Biochemist: A tryptophan sits among the strand residues at this site on single-stranded DNA-binding protein from Actinomycetes. Our binder is an antibody Fv, numbered sequentially along each chain.

The target is: MTDSTITVRGWLGADVQLRAAAGVPVASFRLACTPRRFNRRTETWSDGLTQWYTVSAWRGLADNCAASLRRGDPVVVHGRLEARTYVNANGVEVLSLEIDALHVGHDLSRGTTVFTRAPRSEPDTAASEAATPEAAA

The starting design is: VH: QVQLQESGPGLVKPSQTLSLTCSFSGFSINSIGVVVGWIRQPSGKGLEWLAYIFWDDKKQYNPSLKSRLTISKDTSKNQVSLKITSVTAADTAVYFCAREYWGPLDYWGQGTLVTVSS VL: DIQMTQSTSSLSASVGDRVTITCRASQRIYNFLAWYQQKPGKAVKLLIYYASLLQSGVPSRFSGSGSGTDYTLTISSLQQEDFATYFCQQTLTPPLTFGQGTKLEIK

Co-folded model of the target and the binder:
């Protein structure tokens, strides 16, 4: 099976929803991408149709997305693209574009952010009497 | 339609390796959000979760059995396999495979009985 | 590990009765709880997920409720086909533990 990958830029349509599935954290959010189109005849730019993606992030990325992203944030998403179709209540076939995110980041071409590194685990120094400290200068 | 079916040896001698296969149809193990897992039920007892394998090939094992368990998938055959090493009579149970799709175990197989006996 | 307790191992009832089955977690599970139905020789069937959401194709007489550590499955008007064993599962964190089951029997 050939996997499709995609990199898209857009804005969060709502706050991140965080849940658990299969005992691991999963975050999801809607991403709105509105491409700009150039009209060669008028030499002007206009907005194309807004494309919506459902972005999913799992495990540690899920927690980081939920803690970092808010409605309206500009982001870059890279991941596996999967298209799903379903028939809605009106009998209309609807295409849903889904991204299993590998990487998510704020789009710094559109603003700034503050990075917080995850805390490191403390070493267990109280019970390790057999450990010899490295020589200090 | 989503269907899962377990197959196994029926009878295994102590200390051998138990090998189980889950064959499924109606979905791909590589679809985003798909998880296939193994659960067992000893006679007259409750259910015990054993292992999950995720669409992205990540794996998760019940810690009490982790050293004896190996889960794997074969996408081309629509199969997930479980091996349990060094079996004892305590491993006698009905073994189920089941699927999660963005949620809890929504489709289960019928189960296959495995008896560990000399 | 999170232990799931179904304090009633069997329950007798008649067709038409309202039946409530309880499940208690050893710690908060934030509604990450599923209910299953098991009949001999049949595949296990998911009834309820996220404590209260009805799985597609499950009759509306089944409902789930609860929060924190205490959860219930309710069958509002018991049907002949509802005599089975019911068990809960916490779906928050591994190991994904099950209750020991409640067998619902005809009175």

Structural biologist: All the structures and binding effects here are predictions; none is measured.

Biochemist: What do you expect VH p.Phe54Tyr and p.Asp56Leu with VL p.Thr91Ala to do to binding? VH Phe54 lies against target Ala22 and Val24, VH Asp56 forms a salt bridge with target Arg59, and VL Thr91 grazes target Ala20 and Gly23.

Structural biologist: They are expected to weaken it, so the start remains our template, the best design so far. No reliable pose emerges. Losing the salt bridge is a plausible cause, though the changes aren't separated.

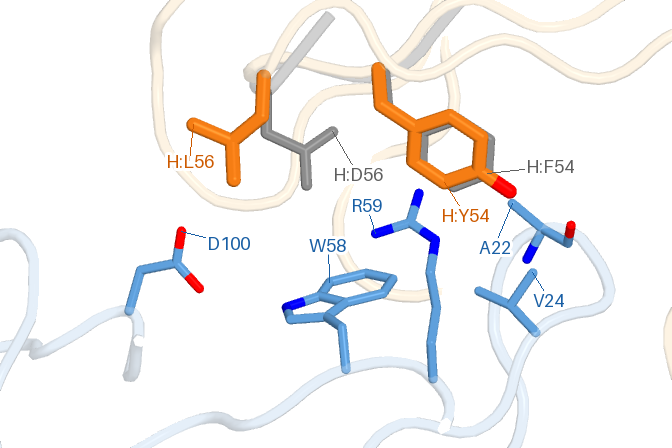
VH p.Phe54Tyr and p.Asp56Leu are overlaid on the earlier pose, with old side chains gray, new ones orange, and target residues, including Ala22, Val24 and Arg59, blue. These views use one predicted model apiece and draw its polar contacts as dashes; the text goes by what most predictions agree on, which may be fewer bonds.

Biochemist: How does binding shift with VL p.Pro94Leu and p.Leu96Phe? The original residues rest on target Gly23 and Ala22, respectively.

Structural biologist: It shifts downward in the prediction, with no convincing placement. Larger side chains may crowd this small target loop.

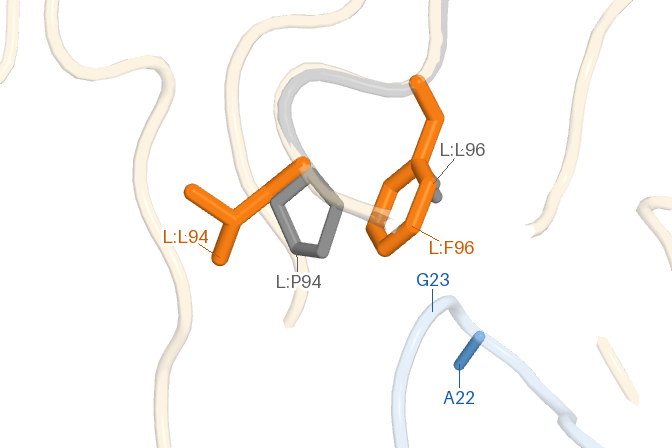
VL p.Pro94Leu and p.Leu96Phe are overlaid on the earlier pose beside target Ala22 and Gly23.

Biochemist: Explain what VH p.Trp55Ser does. That CDR-H2 tryptophan contacts target Trp58 and Asp100, hydrogen-bonding to the latter.

Structural biologist: It impairs predicted binding and leaves the pose uncertain. Serine is probably too small to replace the ring's broad contact.

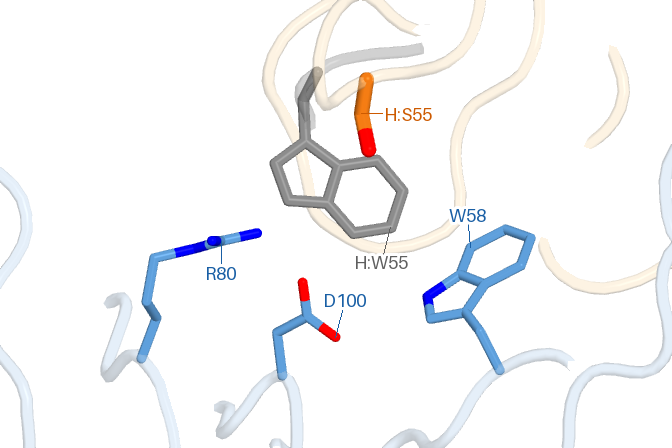
VH p.Trp55Ser is shown with target Trp58, Arg80 and Asp100.

Biochemist: How do VH p.Asp56Tyr, p.Lys58Gln and p.Trp102Thr affect recognition? The aspartate pairs with target Arg59, the lysine presses a like charge against that arginine, and the tryptophan covers target Ser56 and Trp58.

Structural biologist: Modelled recognition suffers, and no dependable structure results. Losing both a salt bridge and a large ring could outweigh any relief of repulsion.

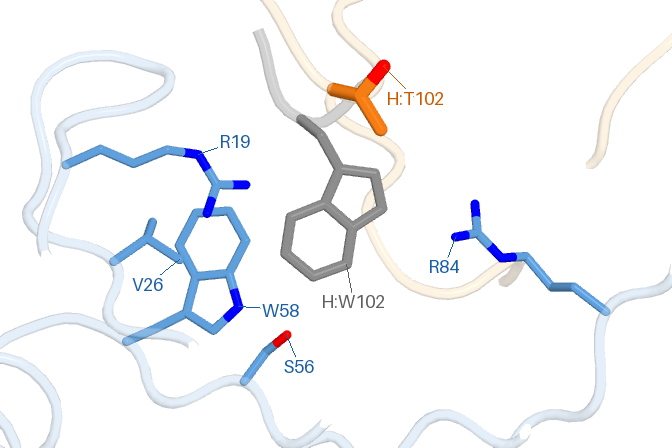
VH p.Trp102Thr is overlaid on the earlier pose near target Arg19, Ser56 and Trp58.

Biochemist: Where does a variant with VH p.Ile32Val, p.Tyr52Ala and p.Gln60Leu stand? The isoleucine meets target Arg80, Glu82 and Asp100, with a backbone hydrogen bond to that glutamate. The tyrosine contacts target Ala22, and the glutamine skims target Ala22 and Val24.

Structural biologist: Behind the template, as computed. The geometry is unresolved, but trimming the isoleucine and tyrosine may loosen two patches at once.

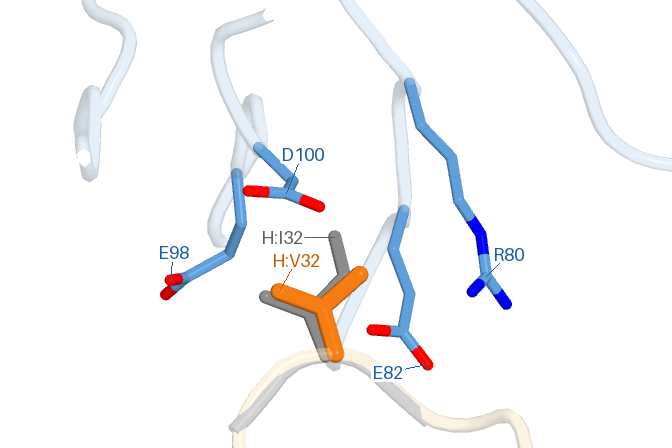
VH p.Ile32Val is overlaid on the earlier pose beside target Arg80, Glu82 and Asp100.

Biochemist: What should VH p.Lys58Phe with VL p.Phe32Leu do? The lysine sits against target Arg59, and the VL phenylalanine against target Arg19 and Ala20.

Structural biologist: They are predicted to strengthen binding, and this becomes the template. The pose shifts. VH Phe58 lies against target Arg59, VL Leu32 keeps only target Ala20, and VL Leu96 eases off target Ala22. Removing charge repulsion while preserving contact is the likeliest benefit, though neither change is isolated.

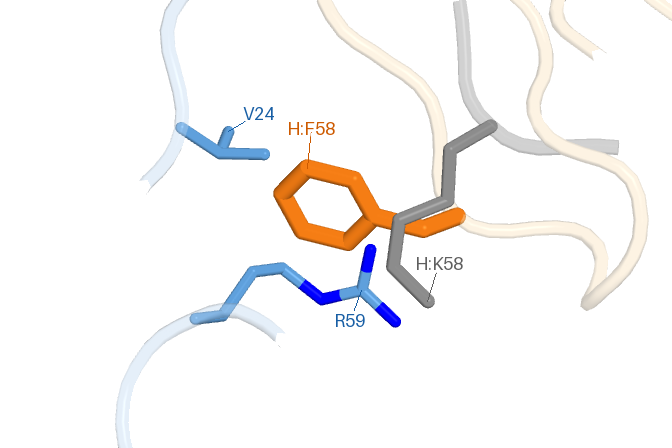
VH p.Lys58Phe is shown with target Val24 and Arg59.

Biochemist: Does binding shift with VH p.Gly33Tyr and VL p.Arg28Met? The glycine just brushes target Trp58, and the arginine has no consistent partner.

Structural biologist: Computed binding shifts sharply downward, without a trustworthy pose. I suspect CDR-H1 needs glycine's small size or backbone freedom here.

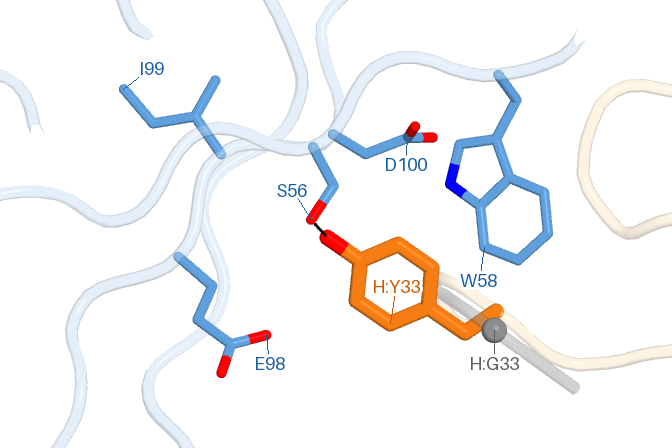
VH p.Gly33Tyr is shown with target Ser56, Trp58 and Glu98.

Biochemist: Explain the trial combining VH p.Trp102Leu with VL p.Arg28Ile and p.Thr91Pro. The tryptophan covers target Ser56 and Trp58, the arginine makes no lasting contact, and the threonine grazes target Gly23.

Structural biologist: The combination impairs predicted binding. In a shifted pose, VH Leu102 retains only target Trp58, and VL Ile28 stays unengaged. VL Pro91 and target Gly23 form a hydrogen bond between backbones, while VH Tyr101 and the VH Ile32 backbone gain hydrogen bonds to target Arg84. Those gains may not repay the lost aromatic surface.

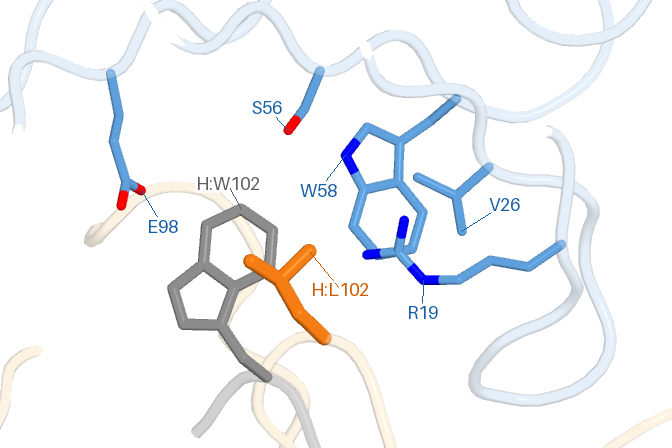
VH p.Trp102Leu is shown with target Arg19, Ser56 and Trp58.

Biochemist: How does VH p.Ile32Leu alone affect recognition? The isoleucine still nestles against target Arg80, Glu82 and Asp100.

Structural biologist: Predicted recognition suffers badly, and the binder finds no settled position. The two residues are the same size, so shape probably matters: leucine branches farther from the backbone and may fit these strands poorly.

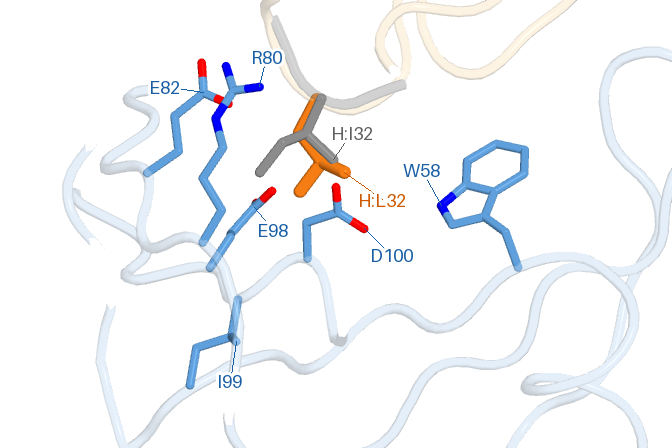
VH p.Ile32Leu is shown with target Arg80, Glu82 and Asp100.

Biochemist: Where do VH p.Gly33Phe and p.Tyr101Arg with VL p.Leu92Phe leave us? The original residues lightly touch target Trp58, Arg84 and Gly23, respectively.

Structural biologist: Far behind the template in the prediction, with no credible pose. A ring replacing glycine may clash, and the new arginine could repel target Arg84.

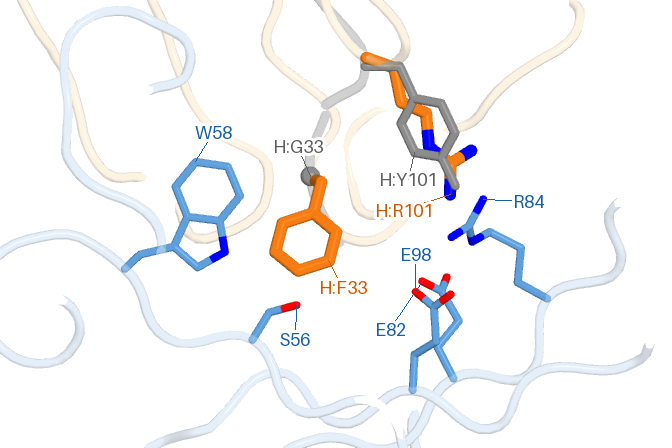
VH p.Gly33Phe and p.Tyr101Arg are overlaid on the earlier pose near target Trp58 and Arg84.

Biochemist: What do you expect from VH p.Gly33Glu and p.Glu100Asn with VL p.Thr93Met? VH Glu100 contacts target Ala22 and hydrogen-bonds to its backbone. The glycine skims target Trp58, and the threonine target Gly23.

Structural biologist: Much weaker predicted binding, with no clear arrangement. Every replacement of VH Gly33 accompanies a large drop, which casts suspicion on that position, although other changes always come along.

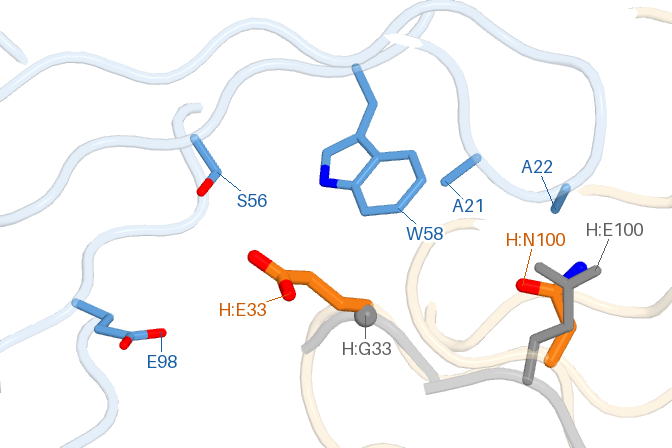
VH p.Gly33Glu and p.Glu100Asn are overlaid on the earlier pose near target Ala22, Trp58 and Glu98.

Biochemist: Which way does binding shift with VL p.Leu32Tyr? This CDR-L1 leucine rests on target Ala20.

Structural biologist: Upward, as computed, making this the template. The pose adjusts, and VL Tyr32 contacts target Arg19 and Ala20, hydrogen-bonding to the alanine's backbone. The VH Trp102 backbone also gains a hydrogen bond to target Arg19. Tyrosine seems to restore the original phenylalanine's reach while adding a polar anchor.

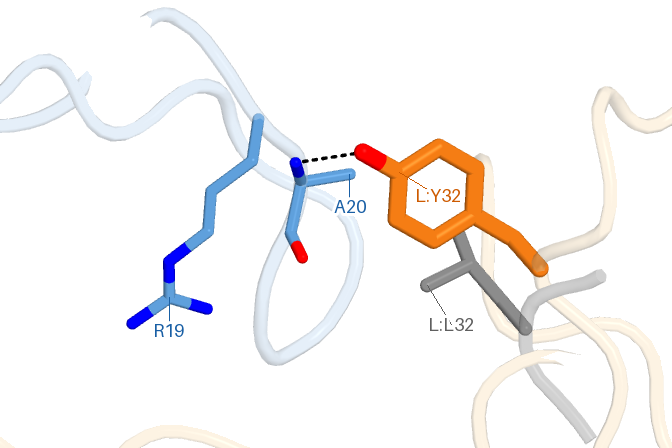
VL p.Leu32Tyr is shown with target Arg19 and Ala20.

Biochemist: Explain what VH p.Val35Leu with VL p.Leu96Ile does. The valine meets target Ala22, while the VL leucine only grazes target Ala22 and Gly23.

Structural biologist: The pair severely impairs modelled binding and gives no reliable pose. Space around target Ala22 may be too tight for extra length or different branching.

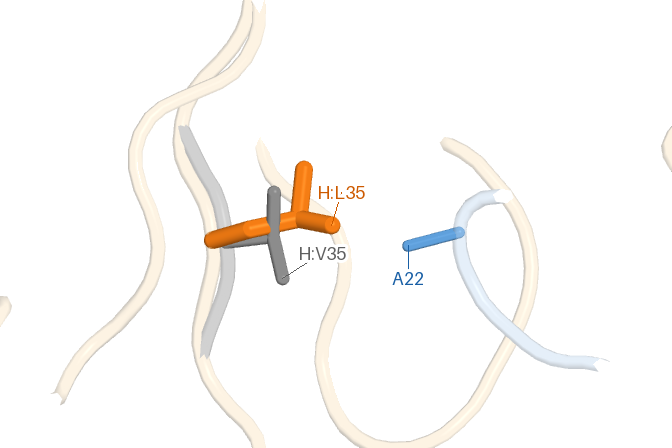
VH p.Val35Leu is overlaid on the earlier pose beside target Ala22.

Biochemist: What happens to recognition with VH p.Trp55Phe, p.Tyr61Leu and p.Glu100Asp? The tryptophan contacts target Trp58 and hydrogen-bonds to target Asp100, the tyrosine has no regular partner, and the glutamate bonds to target Ala22's backbone.

Structural biologist: Predicted recognition improves, and all three changes enter the template. VH Phe55 still lies against target Trp58 and Asp100, and VH Asp100 against target Ala22, but both hydrogen bonds disappear. VH Ser31 gains one to target Glu82, and VH Ile32 trades target Arg80 for Glu98. Smaller side chains may let the loops settle, but the contacts don't clearly explain the gain.

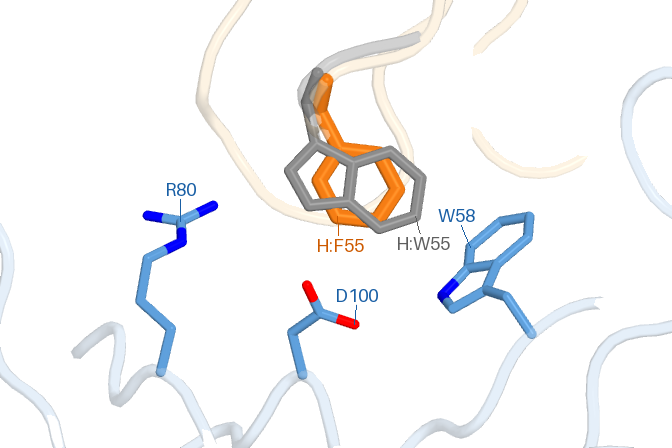
VH p.Trp55Phe is shown near target Trp58, Arg80 and Asp100, with the old binder overlaid on the new pose.

Biochemist: Which design is best overall?

Structural biologist: That one, predicted to be far better than the start. Relative to the starting sequence, it carries VH p.Trp55Phe, p.Lys58Phe, p.Tyr61Leu and p.Glu100Asp, plus VL p.Phe32Tyr.

Its sequence is: VH: QVQLQESGPGLVKPSQTLSLTCSFSGFSINSIGVVVGWIRQPSGKGLEWLAYIFFDDFKQLNPSLKSRLTISKDTSKNQVSLKITSVTAADTAVYFCARDYWGPLDYWGQGTLVTVSS VL: DIQMTQSTSSLSASVGDRVTITCRASQRIYNYLAWYQQKPGKAVKLLIYYASLLQSGVPSRFSGSGSGTDYTLTISSLQQEDFATYFCQQTLTPPLTFGQGTKLEIK

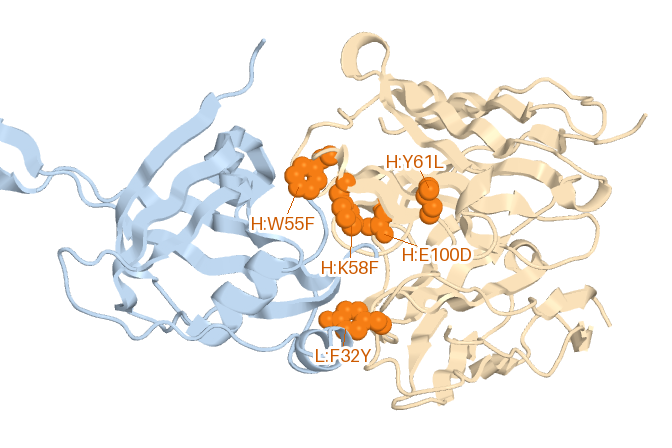
The whole complex shows the target in pale blue, the binder in pale orange, and side chains differing from the start as orange spheres.

Biochemist: What does this target want from a binder?

Structural biologist: The predictions favor aromatic rings around target Trp58, supplied by VH Phe54, Phe55 and Trp102. Beside target Arg59, they favor an acid and an uncharged ring, VH Asp56 and Phe58. They prefer isoleucine at VH 32 against the strands bearing target Glu82 and Asp100, and tyrosine at VL 32 against target Arg19 and Ala20.

They disfavor leucine at VH 32 and serine at VH 55. On the less direct evidence of combined changes, they also favor keeping VH Gly33, avoiding positive charge beside the target's arginines, and adding no bulk around target Ala22 and Gly23.